The starting design was a 118-residue nanobody that the modelling could not place reliably on its target, a DNA topoisomerase (ATP-hydrolyzing) from Microbacterium, possibly just one domain of it. Every structure and binding outcome here comes from computation rather than experiment.

Target: MTEKQNLQGRRWLLGITLMAAEQASRVLEVCASVEGDDAALNRALCEEFDINPIDAEVVLSLQVRRFTPASIARMRSELAEMERRIELVEEH

Starting nanobody: EVQLVESGGGLVQPGGSLRLSCTASGMIRGLKYMGWYRQAPGNQRELAATITSFGYTYYADSVKGRFTISRDKNTVYLQMNSLKPEDTAVYYCHLETGDENGIFYDYWGQGTQVTVSS

Numbering runs sequentially along each chain, not by an antibody scheme. Residues belong to the binder unless marked as the target's.

## Round 1: CDR2 and CDR3

Once Y58R/G98R was made, the binder was predicted to grip more tightly than the starting design, and it became the current lead. A defined pose appeared, with R58 forming a salt bridge to target E83, while R98 lay against target W12 and made a backbone hydrogen bond to target N52. Arginine suits both acidic and aromatic partners, but neither change was tested alone.

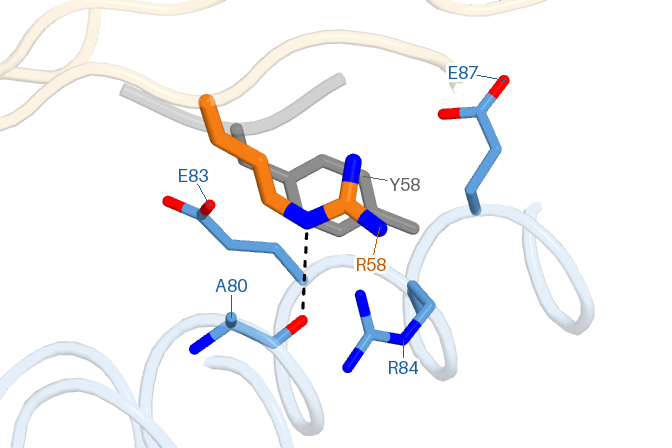
Y58R near target E83 and E87, with the old side chain gray, the new one orange and target residues blue. Each close-up shows one of several predicted models, with close polar atoms joined by dashes; only those that persist from model to model count as bonds in the text.

## Round 2: CDR1

K32Q sent predicted affinity down. K32 had only grazed target D50, and Q32 found no stable partner. Losing a weak attraction between opposite charges may have mattered in this pose.

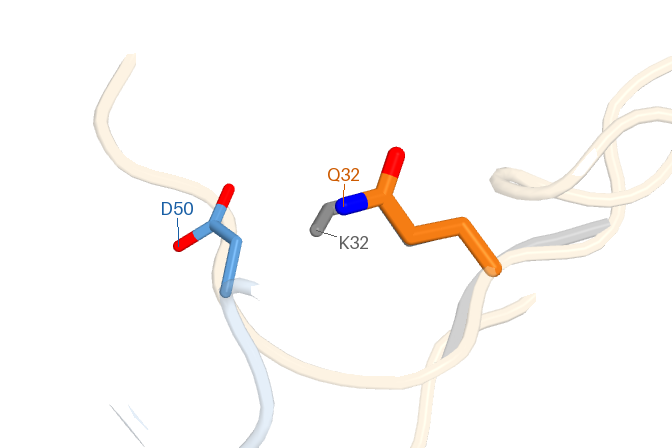
K32Q beside target D50.

## Round 3: CDR2 and CDR3

For predicted binding, R58K/E96S was inconsequential, and the lead stayed. K58 still leaned on target E83 but paired its charge with target E87. S96 gave up E96's hydrogen bond to target Q8 and salt bridge to target R11, while Y33 gained a hydrogen bond to that arginine's backbone. Gains and losses may have cancelled.

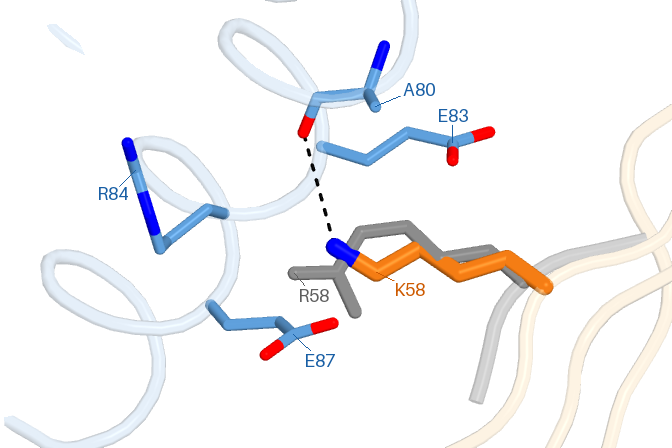
R58K near target E83 and E87.

## Round 4: CDR1 and CDR3

With G30Y/L31V/R98K/G102R, predicted binding deteriorated sharply, and no reliable pose remained. In the lead, G30 had shared a backbone hydrogen bond with target D50, and L31 had nestled against target W12, G15 and I16. Replacing two glycines could also have strained the loops, but no single cause could be identified.

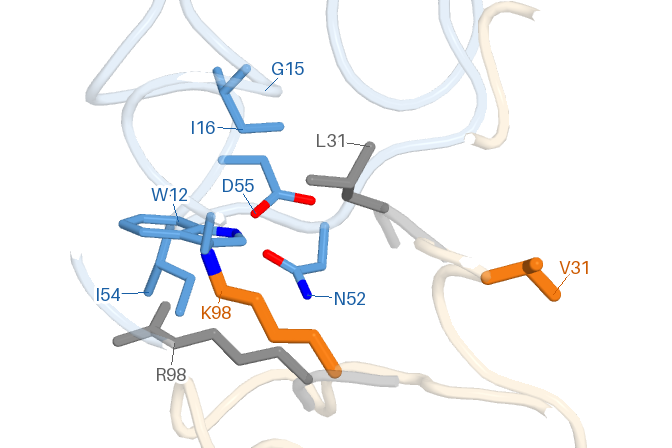
L31V and R98K laid onto the earlier pose, near target W12, I16 and N52.

## Round 5: CDR1 and CDR3

Once K32Q/Y33K/E100D/N101S was made, the modelled grip was far tighter, and this became the current lead. Y33 had rested on target R11; K33 formed salt bridges with target E83 and E90, despite the like charge of that nearby arginine. The pose shifted, R29 left target D50 and I51, and framework residues Y37 and R45 hydrogen-bonded to target E90.

Q32 and D100 made only glancing contacts, and S101 no lasting ones. K33 was thus a plausible but unproven contributor. K32Q, unfavorable alone, was carried forward in this new setting.

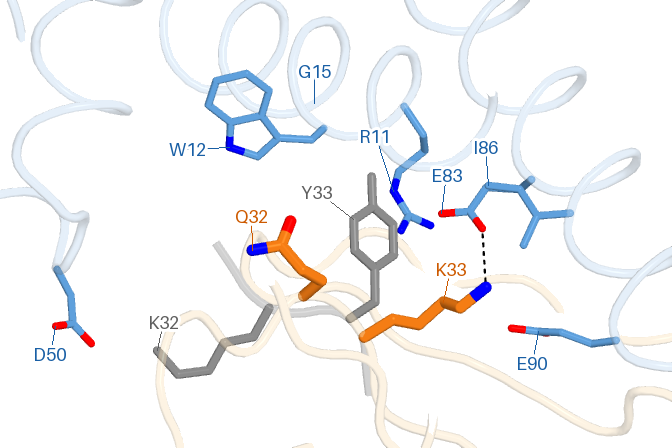
Y33K and K32Q with target R11, W12, E83 and E90.

## Round 6: CDR2 and CDR3

Y56H/F104Q sent predicted affinity steeply down, leaving no trustworthy pose. Y56 had touched target L18 and L79 and hydrogen-bonded to target E22. F104 had covered target Q5, Q8, G9 and W12. Smaller, more polar side chains probably filled these sites poorly.

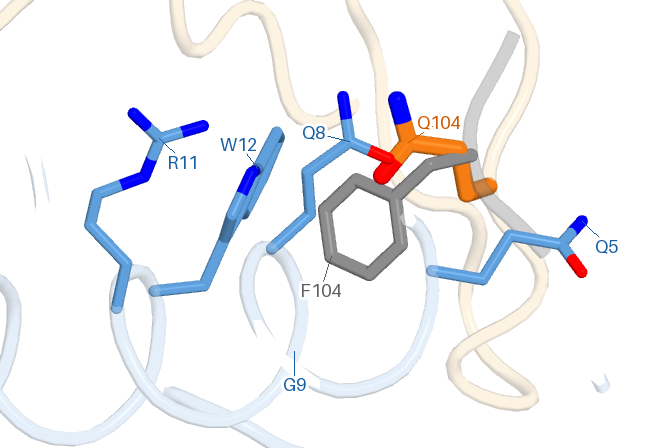
F104Q with target Q5, Q8, G9 and W12.

## Round 7: CDR3

For predicted binding, F104M was very harmful. Methionine still reached target Q8 and W12, but lost target G9 and Q5, including the backbone hydrogen bond to the latter. The pose moved, and K33, Y37 and R45 lost interactions with target E90. This lone change suggested that a flexible hydrophobic chain could not replace a flat ring, which fits well over a helix glycine.

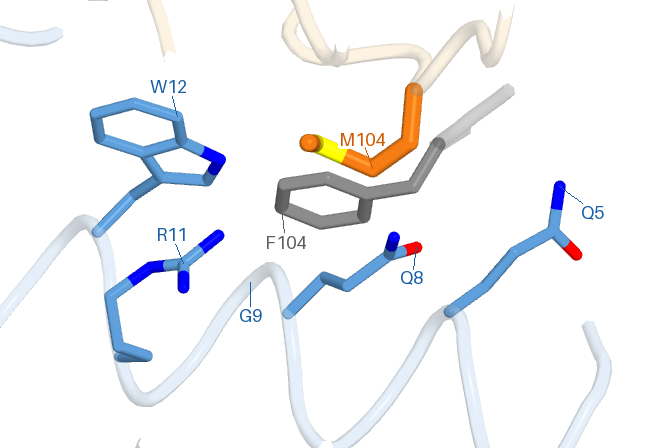
F104M with target Q5, Q8, G9 and W12.

## Round 8: CDR1

With L31I, predicted binding improved, giving a new lead. In this pose neither leucine nor isoleucine kept steady contact with the target, though framework W108 now settled against target E90. The effect was presumably indirect, perhaps through loop shape.

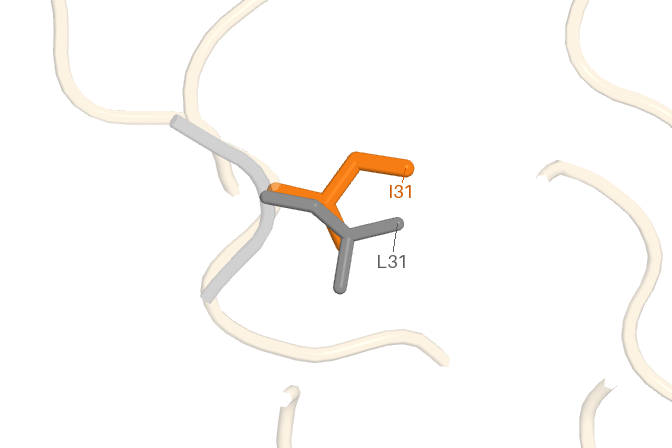
L31I, with no target residue close enough to draw.

## Round 9: All three CDRs

Once K33I/F54M/R98Q/D106R was made, the expected grip was far looser, and the binder could not be placed. The changes removed K33's salt bridges and F54's ring from target G15, I16, M19 and I51. D106 had paired with target K4, which arginine would be expected to repel. Since K33I recurred later without such a loss, it was unlikely to be the whole cause.

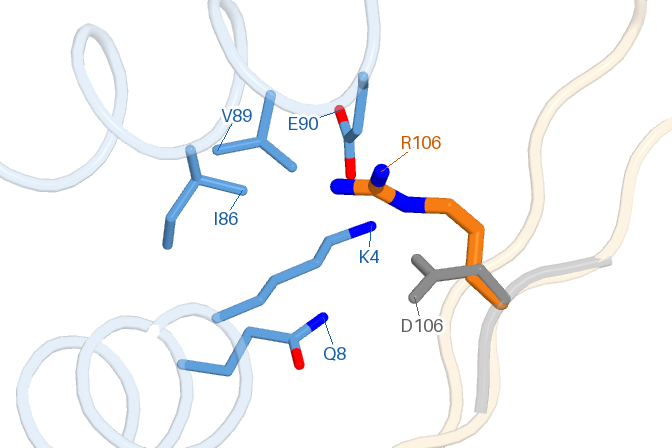
D106R laid onto the earlier pose, near target K4, Q8 and E90.

## Round 10: CDR2

T50V/F54G lowered predicted affinity. V50, like T50, merely brushed the target's acidic helix, whereas G54 vacated the hydrophobic patch around target I16 and M19. Y56 also lost its hydrogen bond to target E22. The missing ring seemed the likelier cause.

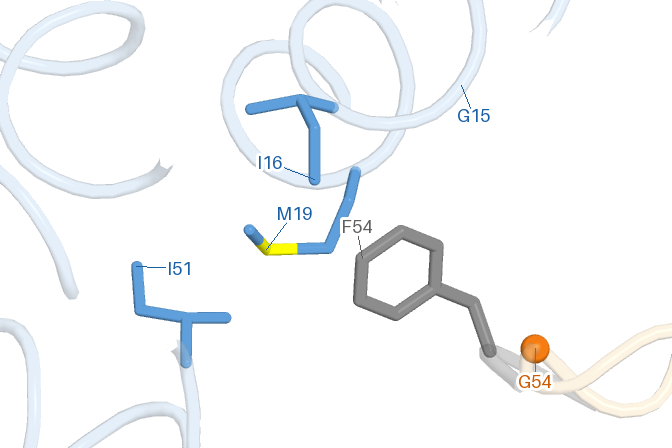
F54G with target G15, I16, M19 and I51.

## Round 11: CDR3

For predicted binding, E96W/R98Y/G102L/F104Q was severely harmful, and no dependable pose emerged. W96 could not reproduce the salt bridge to target R11, and Q104 again removed the ring over target G9. Added bulk elsewhere in the loop evidently did not compensate.

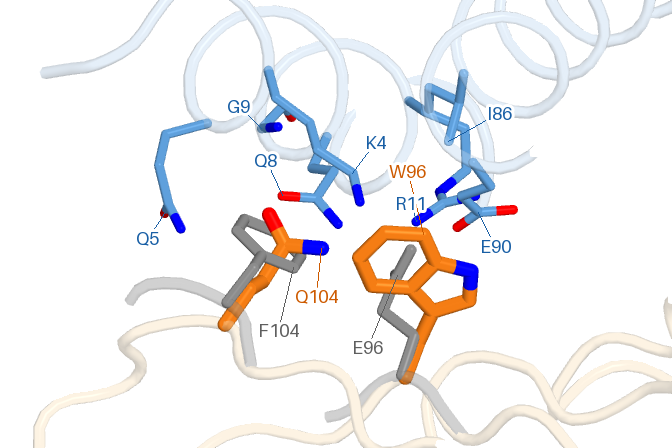
F104Q and E96W laid onto the earlier pose, near target Q8, G9 and R11.

## Round 12: CDR2 and CDR3

With T50A/F54W/R98L/D100S, predicted binding deteriorated. W54 kept most of the hydrophobic patch but traded target I51 for R11. L98 retained target W12 and added target I54, while A50 and S100 lost faint contacts. With several contacts gained, including an R71 salt bridge to target D50, the decline had no clear explanation.

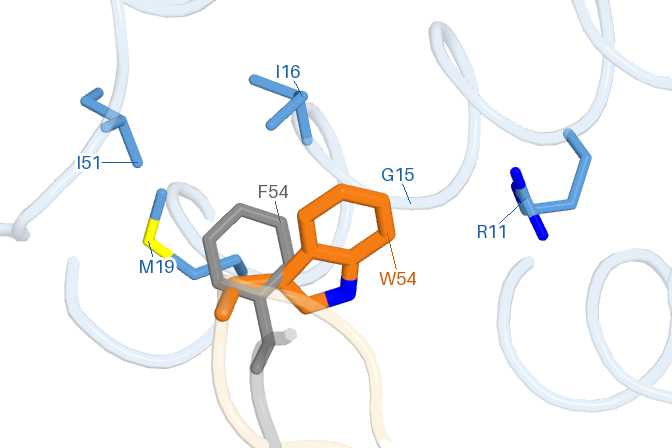
F54W with target R11, G15, I16, M19 and I51.

## Round 13: CDR2 and CDR3

Once F54S/Y56F/D100T/G102T was made, the predicted grip loosened greatly. S54 left the hydrophobic patch, and F56, lacking the hydroxyl that could bond to target E22, lay against target E83 instead. T100 changed little, and T102 reached target W12. Losing both CDR2 holds probably outweighed that gain.

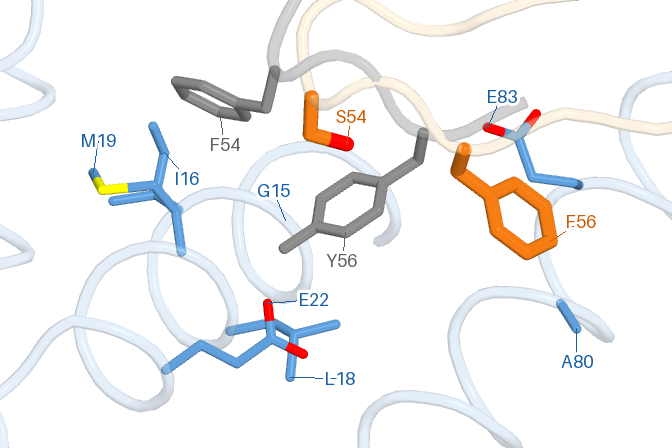
F54S and Y56F with target I16, M19, E22 and E83.

## Round 14: All three CDRs

K33I/Y56L/R58Y/F104Y left predicted affinity flat, and the lead was kept. Y104 preserved the contacts with target Q5, Q8 and G9, though not W12. The pose shifted and the salt bridges at positions 33 and 58 vanished, but I33 met target R11, L56 met target G15 and L18, and Y58 spread over target L79, A80 and E83. Nonpolar contact apparently made up for the lost charge pairs.

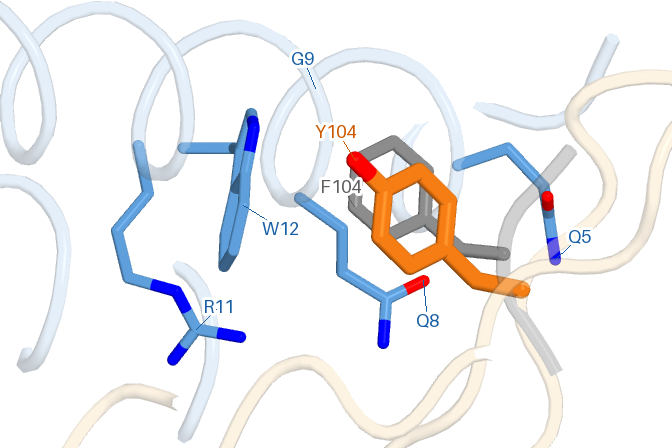
F104Y with target Q5, Q8, G9 and W12.

## Round 15: CDR2

For predicted binding, R58N was harmful. R58 had lain along target E83 and E87, forming a salt bridge with the latter; the short, neutral asparagine scarcely reached the former. K33 and Y37 engaged target E87, but Y37 and R45 lost contacts at the target's C-terminal end. Given the earlier lysine and tyrosine variants, reach may have mattered as much as charge.

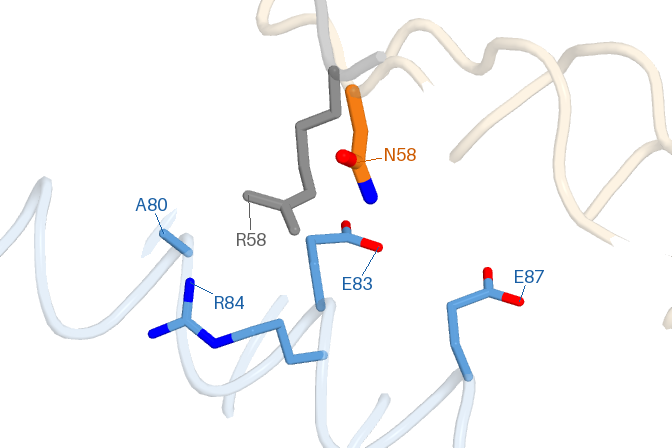
R58N near target E83 and E87.

## Round 16: CDR2 and CDR3

With F54Y/H94R/G102H/F104D, predicted binding deteriorated greatly, and the pose shifted. R94 replaced a hydrogen bond to target E90 with a salt bridge but sat near the positive target K4. H102 gained target W12 and I54. However, Y54 left target I16, M19 and I51, and D104 kept only target Q8, so disruption of both aromatic sites was a likely reason.

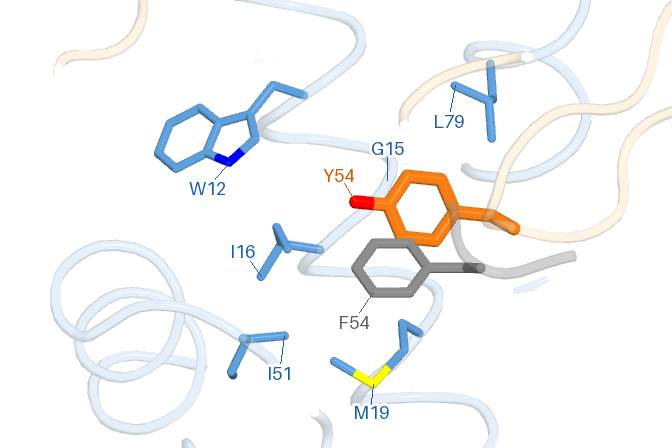
F54Y with target G15, I16, M19, I51 and L79.

## Round 17: CDR1 and CDR2

Once Q32V/T52W was made, the computed grip was much looser. Both original residues had only skimmed the target. V32 now pressed on target W12, and W52 on target R11, W12, G15 and L79, but Y37 and R45 lost contacts around target E90. The added bulk may have levered the framework away.

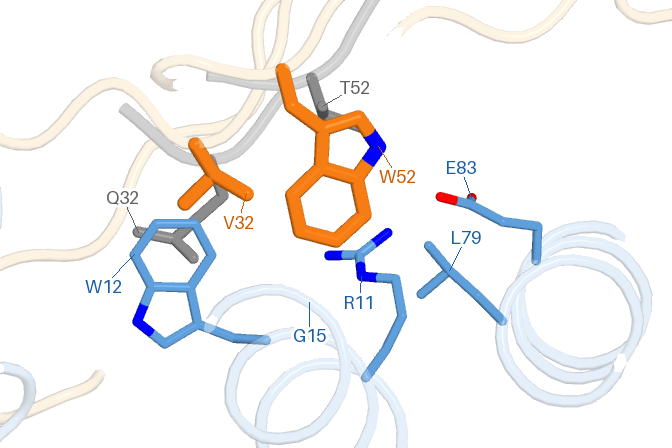
T52W and Q32V with target R11, W12, G15 and L79.

## The final design

The best design was the round 8 lead, carrying L31I/K32Q/Y33K/Y58R/G98R/E100D/N101S. It had a confidently modelled interface and was predicted to bind far better than the start.

Final nanobody: EVQLVESGGGLVQPGGSLRLSCTASGMIRGIQKMGWYRQAPGNQRELAATITSFGYTRYADSVKGRFTISRDKNTVYLQMNSLKPEDTAVYYCHLETRDDSGIFYDYWGQGTQVTVSS

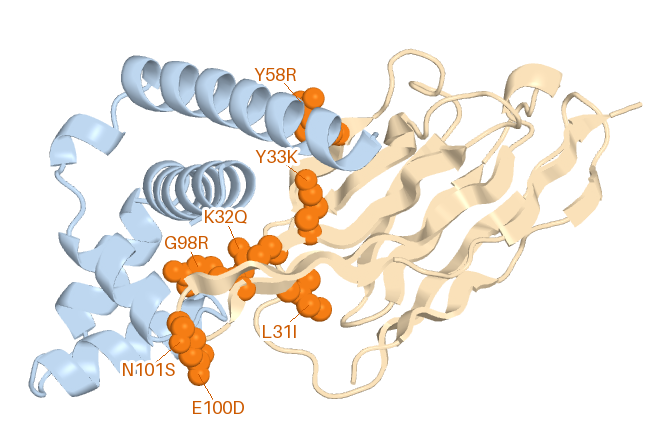
The final complex, with the target pale blue, the binder pale orange and side chains that differ from the start as orange spheres.

## What this target wants

The predictions favored two aromatic anchors: F104 over target Q5, Q8, G9 and W12, and F54 on target G15, I16, M19 and I51. Tyrosine at 104 was tolerated in one combination, whereas every variant that replaced F54 fared worse, though none changed it alone. Y56 added a hydrogen bond to target E22, and R98 rested on target W12.

They also favored matching charges, with K33 and R58 facing target E83, E87 and E90, and E96 and D106 facing target R11 and K4. Larger nonpolar contacts could apparently stand in for some of these pairs. Framework residues Y37, Q44, R45, L47 and W108, together with H94, held the target's C-terminal end around E90 and E91.

The predictions argued against non-aromatic residues at 104, small ones at 54 and a short neutral one at 58. More tentatively, they disfavored a positive charge at 106 and bulk at 52, where new local contacts came with losses across the interface.